# Designing a minibinder against a Sporolactobacillus NADPH-dependent FMN reductase

Target, the NADPH-dependent FMN reductase from Sporolactobacillus: MNKVVILSGSPAPGSRTEKVLQFMGDKLQEHGVSVKIISVREVSPETLFHADFQAREIHRIADFLAGADGCIVASPVYNVSLTGVLKALLDVLPRDIFSGMPVLPMMTGGTEKHFMALDYALKPVLAFMKGDILRGIYVMDKQISRTGNPPIKDEETLRRMDGQLAELLGRMKLKESTLCGDAEVKG

Starting binder: SVRLTEKEKELLRVSMASYGLEFDENEDPEEEGMQNLIRMYKEYLKMLEAQGMNFEEMREYLKNQ

In silico complex, binder last:
Amino acid sequence: MNKVVILSGSPAPGSRTEKVLQFMGDKLQEHGVSVKIISVREVSPETLFHADFQAREIHRIADFLAGADGCIVASPVYNVSLTGVLKALLDVLPRDIFSGMPVLPMMTGGTEKHFMALDYALKPVLAFMKGDILRGIYVMDKQISRTGNPPIKDEETLRRMDGQLAELLGRMKLKESTLCGDAEVKG
Amino acid sequence: SVRLTEKEKELLRVSMASYGLEFDENEDPEEEGMQNLIRMYKEYLKMLEAQGMNFEEMREYLKNQ
Repeated sequence: MNKVVILSGSPAPGSRTEKVLQFMGDKLQEHGVSVKIISVREVSPETLFHADFQAREIHRIADFLAGADGCIVASPVYNVSLTGVLKALLDVLPRDIFSGMPVLPMMTGGTEKHFMALDYALKPVLAFMKGDILRGIYVMDKQISRTGNPPIKDEETLRRMDGQLAELLGRMKLKESTLCGDAEVKG
Repeated sequence: SVRLTEKEKELLRVSMASYGLEFDENEDPEEEGMQNLIRMYKEYLKMLEAQGMNFEEMREYLKNQ
């Protein structure tokens, strides 16, 4: 069974970002994908603040990522960038943690004027960490209902989201087939 | 303050459309949010130019990314 890890960079519980990520996880599960959502809120503030590379909780997160076939990394826009807490988590993970892995970036924001936080801030970090980075998804806060089900009703937004999830799944399958000659799995 | 050239506006329009967003060209370019967008976007385009992209290569890259 293919496995996707979702990293949520939202420091706020019940956030619009988290609602969208759960929704994306549900869509992946409908396609037979195993989904694990890991939030920055689950990591000790002391571990992040002191950059404790050796903490057991960091090793556990790194193990989930190393075992994944694909990853979604998401954040609300803070100051036209990813959240500081997400960056702090990424800083203590192995620098090549996303090597050989398709990575789908997603951001939520209050204004379309901050859309380039994806291209300028989030994607460069993920690419440096060796991810095979997809275009990504930008969702306007006004398009997200924190109490609604589904949390997104805008058809164009849904179409773009479905396209990116399909691309993620497609790259995960291509990755598996390219290893057949060596019969070796690198994780 | 800074302004986008017509070519830079075209590139911004393409970038925003790639995420399903519309560039409102009637918005006041002196508004603080617009100034921030313009400054950030010009820096982003400089980074692409530094990689050797000309205008048309940037346009295609932004459209198909």

All structures and outcomes described here were predicted by computation, and none was measured in an experiment.

## Round 1: L21V, E31L and M34F

With L21V, E31L and M34F in the binder, computed binding went down sharply. The loop residue L21 had rested against target E112, F115 and Y138, while M34 lay against target K113 and E31 only grazed it. The mutant could not be placed reliably on the target, so the damage could not be traced to particular contacts.

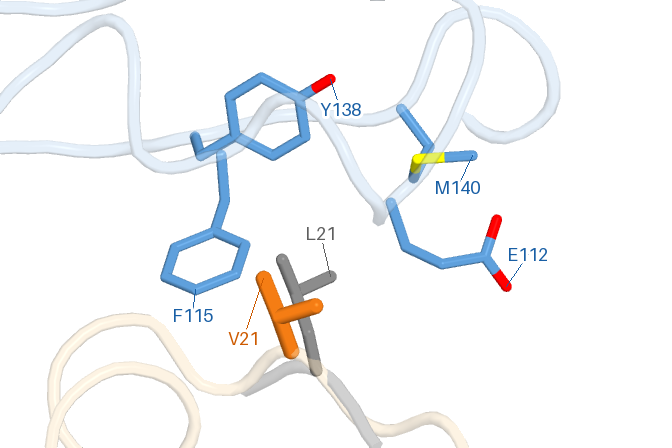
L21V near target E112, F115, Y138 and M140, with the old side chain in gray, the new one in orange and target residues in blue. In every panel, a dashed line is a polar contact in that particular model; the text counts only contacts that most of the models share.

## Round 2: S18N, L21I and L62F

S18N, L21I and L62F made the modelled interface deteriorate. In helix 1, N18 still touched target R135 but lacked the hydrogen bonds that S18 had made to R135 and R160. Isoleucine, which branches closer to the backbone than leucine, kept target E112 and F115 but lost Y138. F62 found no stable partner. Either loss could have contributed.

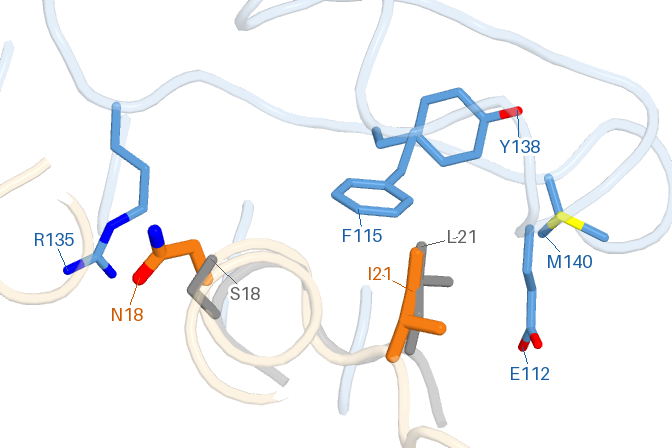
L21I and S18N with target E112, F115, R135, Y138 and M140.

## Round 3: S15H

S15H alone raised computed binding, and this design became the current lead. Serine in helix 1 had touched only target F115. Histidine kept that contact and also hydrogen-bonded to target D119. A ring that can both pack against an aromatic residue and donate to a carboxylate probably suited this spot, even though binder S18 lost its bonds to target R135 and R160.

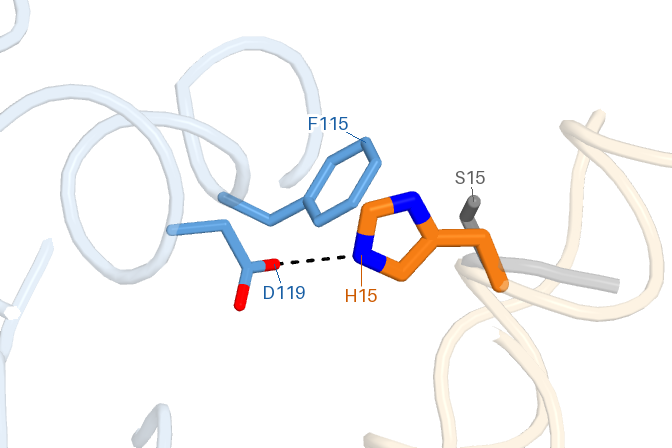
S15H beside target F115 and D119.

## Round 4: Y41M

Y41M left the design about level by the score, and it was not kept. Both side chains packed against target M116 from helix 2, suggesting that this contact did not require a ring. Nearby, binder L37 gained target F115 while Y19 lost target D119.

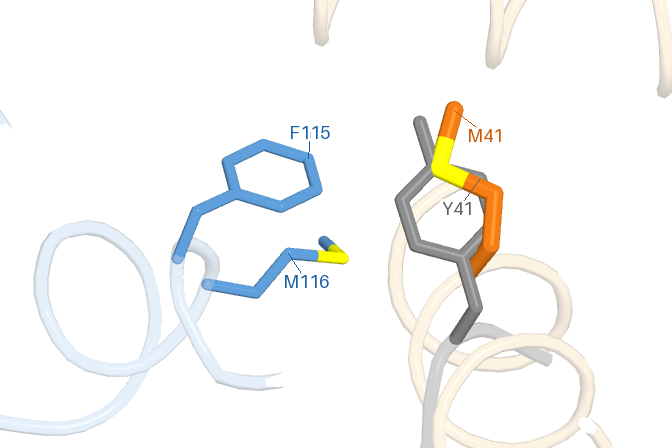
Y41M beside target F115 and M116.

## Round 5: Y44H

Computed binding went down with Y44H. From helix 2, the tyrosine had covered target M116, D119 and Y120, whereas histidine only brushed M116. The smaller, more polar ring apparently could not span this patch.

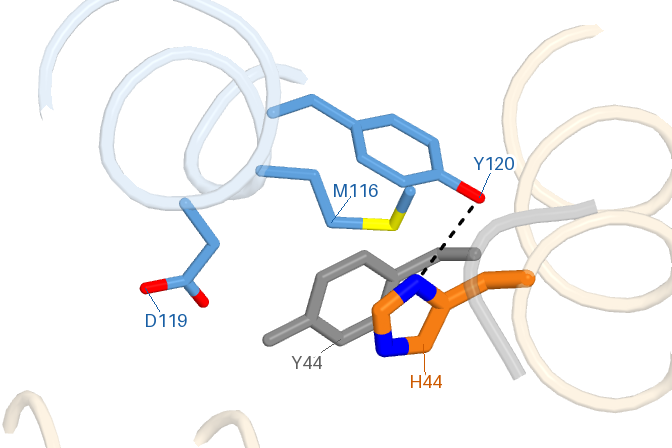
Y44H with target M116, D119 and Y120.

## Round 6: L37V, Y44M and N64S

The combination of L37V, Y44M and N64S was far inferior by the score. M44 retained target Y120 but gave up M116 and D119. V37 touched target K113 as leucine had, and the S64 backbone gained a hydrogen bond to target R135. Reduced coverage at position 44 was a plausible cause, though it was not isolated.

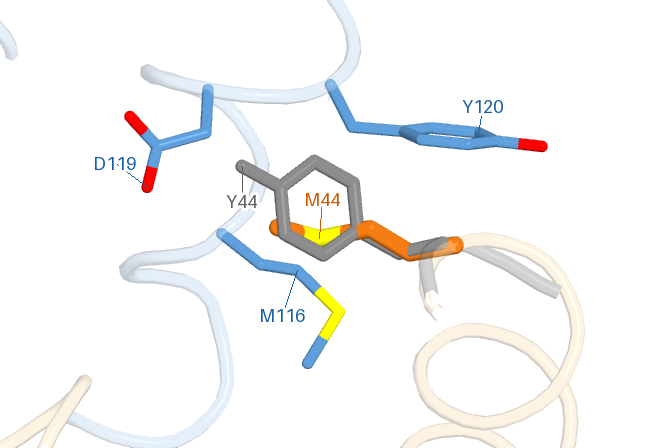
Y44M with target M116, D119 and Y120.

## Round 7: E27D

E27D made no real difference to computed binding and was set aside. The shorter acid preserved this loop's salt bridge to target K113, although it sat near the like-charged target E112. Charge seemed to matter more than length here.

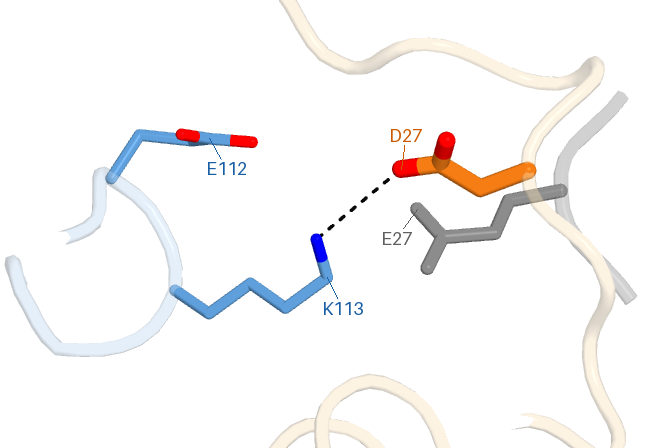
E27D near target E112 and K113.

## Round 8: F55Y and E56D

After F55Y and E56D, the modelled interface was about as good as before, and the current lead stood. Neither helix 3 position had lasting contact with the target before or after, which probably explained the tolerance.

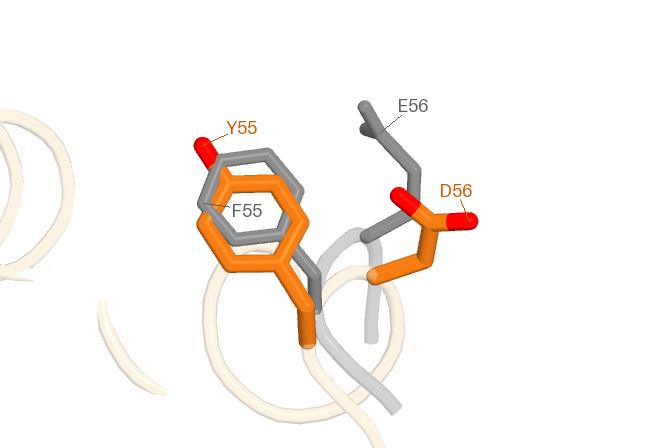
F55Y and E56D, with no target residue close enough to be drawn.

## Round 9: L21S, E31S and M40E

L21S, E31S and M40E sent computed binding steeply down, and no dependable bound arrangement emerged. Serine removed most of the hydrophobic bulk that L21 had laid against target F115 and Y138, and glutamate put a charge where M40 had met target V80. Either could have been costly, while E31 had little contact to lose.

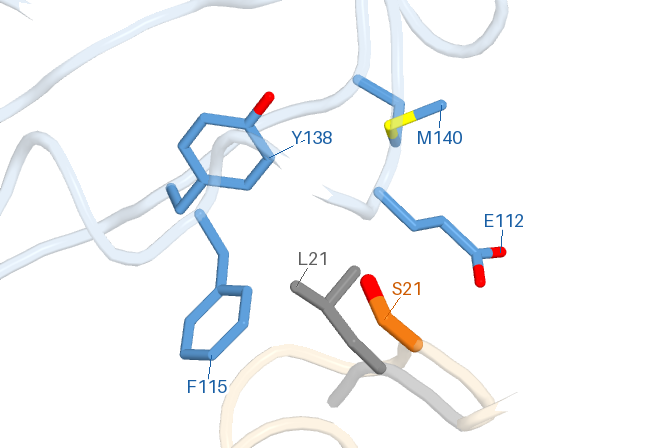
L21S with target E112, F115, Y138 and M140.

## Round 10: M40Q, Y41M and E43D

The modelled interface improved with M40Q, Y41M and E43D, and all three entered the current lead. Residue 40 moved from target V80 to M116 and Y120, and the backbones of binder Q40 and Y44 both hydrogen-bonded to Y120. M41 stayed on target M116, and D43 remained peripheral.

Binder L37 also gained target F115 and E31 formed a salt bridge with target K113, while Y19 let go of target D119. Since Y41M had been neutral alone, better seating of helix 2 around Q40 was a reasonable but unproven explanation.

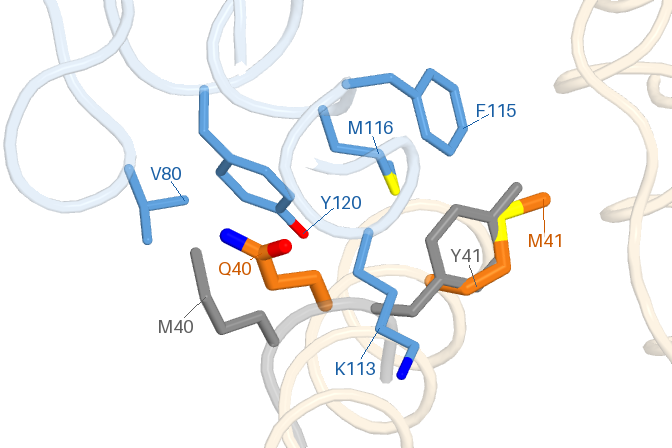
M40Q and Y41M with target V80, K113, F115, M116 and Y120.

## Round 11: L12R

The single mutation L12R caused a large drop in computed binding. Leucine in helix 1 had packed against target F115, but arginine only skimmed K113, F115 and M116. Binder L37 and Q40 also lost their contacts with target F115 and M116, respectively. A long, charged side chain probably disrupted the hydrophobic cluster shared by the two helices.

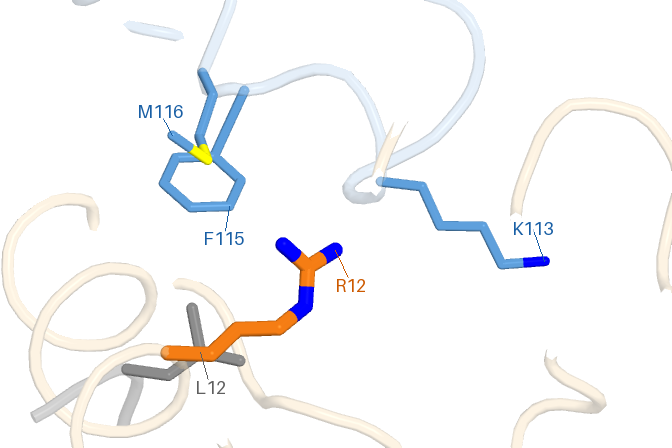
L12R near target K113, F115 and M116.

## Round 12: M16I, G20D and E27R

M16I, G20D and E27R together made the modelled interface deteriorate badly. I16 kept methionine's contacts with target E112 and F115, and D20 gained a salt bridge to target R160. R27 paired with target E112 but now faced a like charge in K113. That repulsion, or the loss of a flexible loop glycine, may have outweighed the new ion pairs.

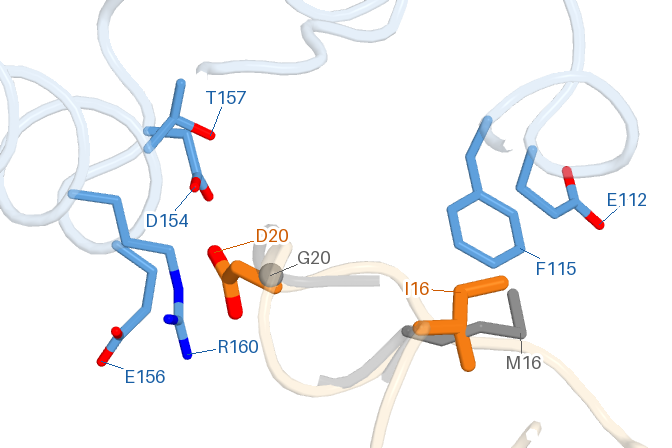
M16I and G20D with target residues including E112, F115 and R160.

## Round 13: L21K and Y44V

With L21K and Y44V, the design was far inferior by the score and had no credible placement on the target. Lysine brought a charge to where leucine had packed against target E112, F115, Y138 and M140. Valine was probably too short to replace tyrosine across target M116, D119 and Y120. The two effects could not be separated.

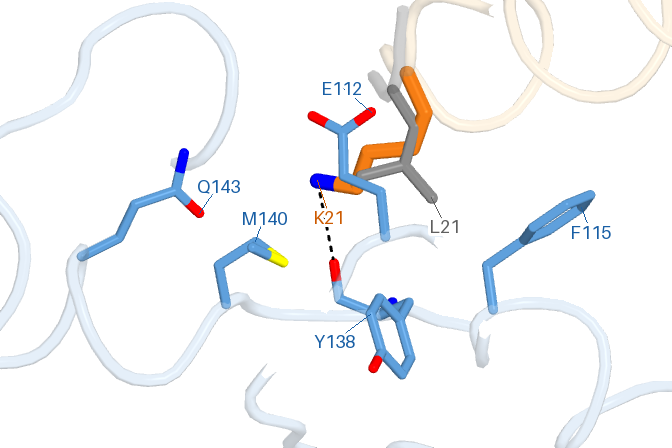
L21K with target E112, F115, Y138, M140 and Q143.

## Round 14: L21I and Y44F

L21I paired with Y44F lowered computed binding. F44 reproduced the tyrosine's contacts, including the backbone hydrogen bond to target Y120. I21, however, lost target Y138 and M140, echoing round 2. This pointed toward leucine's shape being important, although a cost from removing the tyrosine hydroxyl could not be excluded.

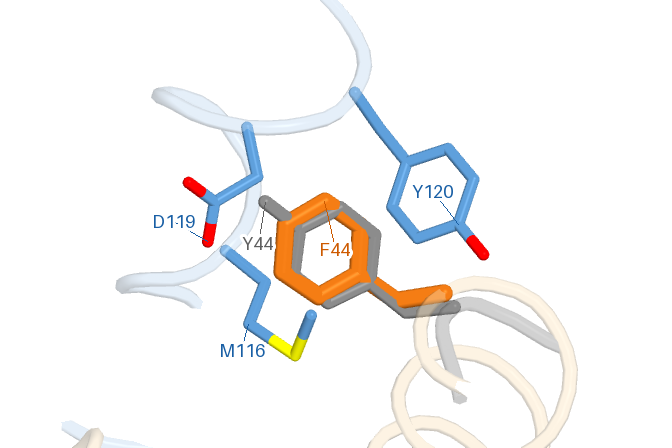
Y44F with target M116, D119 and Y120.

## Round 15: M41V and Y44I

Under M41V and Y44I, the modelled interface deteriorated severely. V41 hardly reached target M116, and I44 kept M116 and Y120 but lost D119. The backbone bonds from binder positions 40 and 44 to target Y120 both disappeared. These shorter, β-branched residues, which also favor helices less, may have unseated helix 2.

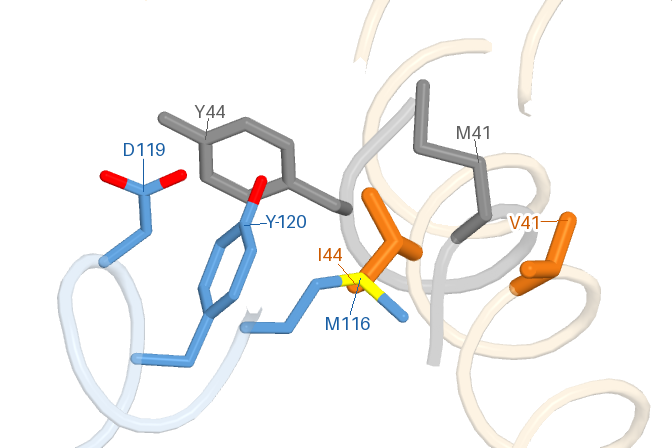
Y44I and M41V with target M116, D119 and Y120.

## Round 16: E27K, L37F and N64T

Computed binding fell a long way with E27K, L37F and N64T. Reversing the charge at position 27 removed the salt bridge to target K113. The bulkier F37 kept target F115 but traded M116 for K113, and binder Q40 also lost M116. A new bond from the T64 backbone to target R135 evidently did not compensate.

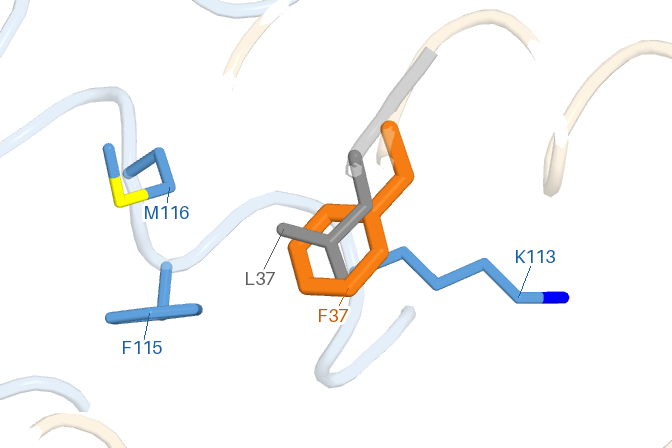
L37F with target K113, F115 and M116.

## Round 17: E32P and N36Q

E32P and N36Q gave a design superior by the score, which became the current lead. N36 had made no consistent contact, but glutamine, one methylene longer, reached target V80 and hydrogen-bonded to the backbone of target K113. That reach may explain the gain, which came despite binder E31 losing its salt bridge. P32 had no steady target contact, though proline could have stabilized the start of helix 2.

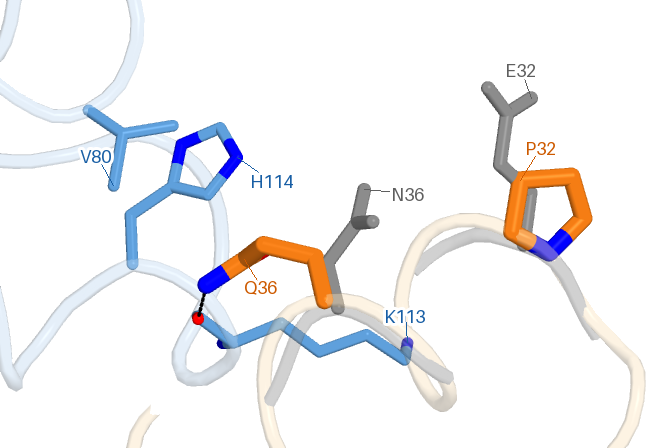
N36Q and E32P with target V80, K113 and H114.

## Round 18: L37Y, D43F and Q65L

L37Y, D43F and Q65L brought computed binding down heavily. Y37 lay against target K113 rather than F115 and M116, and binder Q36 and Q40 lost their hydrogen bonds to the target. F43 remained marginal, and L65 loosened the terminal contact with target R135. As in round 16, a ring at position 37 may have been too bulky.

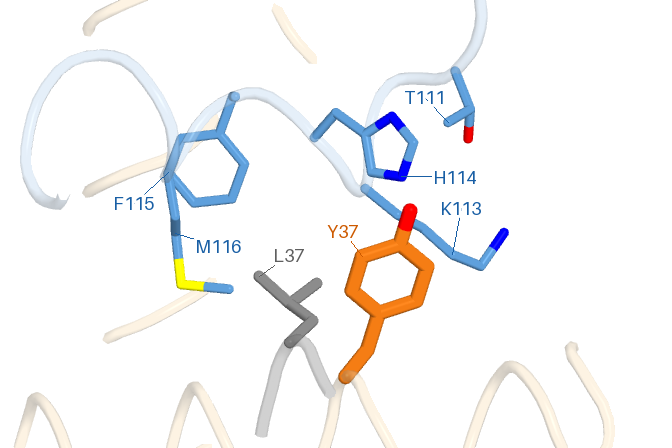
L37Y with target T111, K113, H114, F115 and M116.

## The final design

The best design came from round 17 and carried S15H, E32P, N36Q, M40Q, Y41M and E43D. It was far superior to the start by the score, and its interface was predicted with confidence.

Final binder: SVRLTEKEKELLRVHMASYGLEFDENEDPEEPGMQQLIRQMKDYLKMLEAQGMNFEEMREYLKNQ

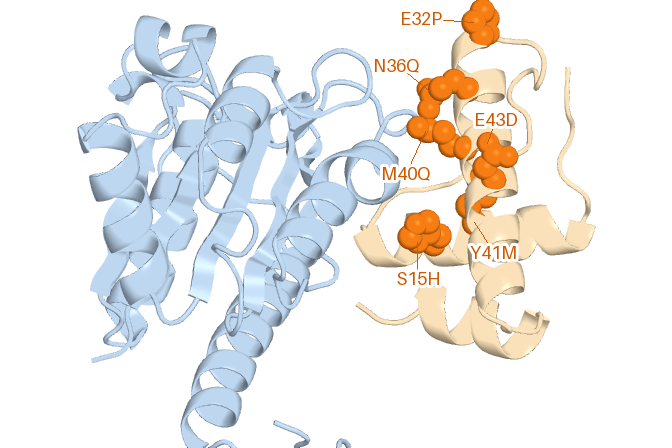
The final complex, with the target in pale blue, the binder in pale orange and the side chains that differ from the start as orange spheres.

## What this target wants from a binder

The predictions favored well-fitted hydrophobic cover for target F115 and M116, supplied by binder L12, M16, L21, L37 and either methionine or tyrosine at 41. Leucine at 21 also reached target Y138 and M140, and every design that replaced it or L37 fared worse, though always alongside other mutations. Position 44 appeared to need a large aromatic ring across target M116, D119 and Y120, preferably tyrosine.

Around this core, the predictions favored polar side chains with enough reach: binder H15 for target D119, Q36 for V80 and the K113 backbone, Q40 against M116 and Y120, and an acid at 27 for K113. Binder Y19, never mutated, linked target F115, L118, K123 and R135.

The predictions argued against arginine at binder position 12 and histidine at 44. With less certainty, they also disfavored polar or β-branched residues at 21, nonaromatic residues at 44, rings at 37 and positive charge at 27. Extra bonds to target R135 or R160 did not rescue the designs that gained them while losing contacts in the core.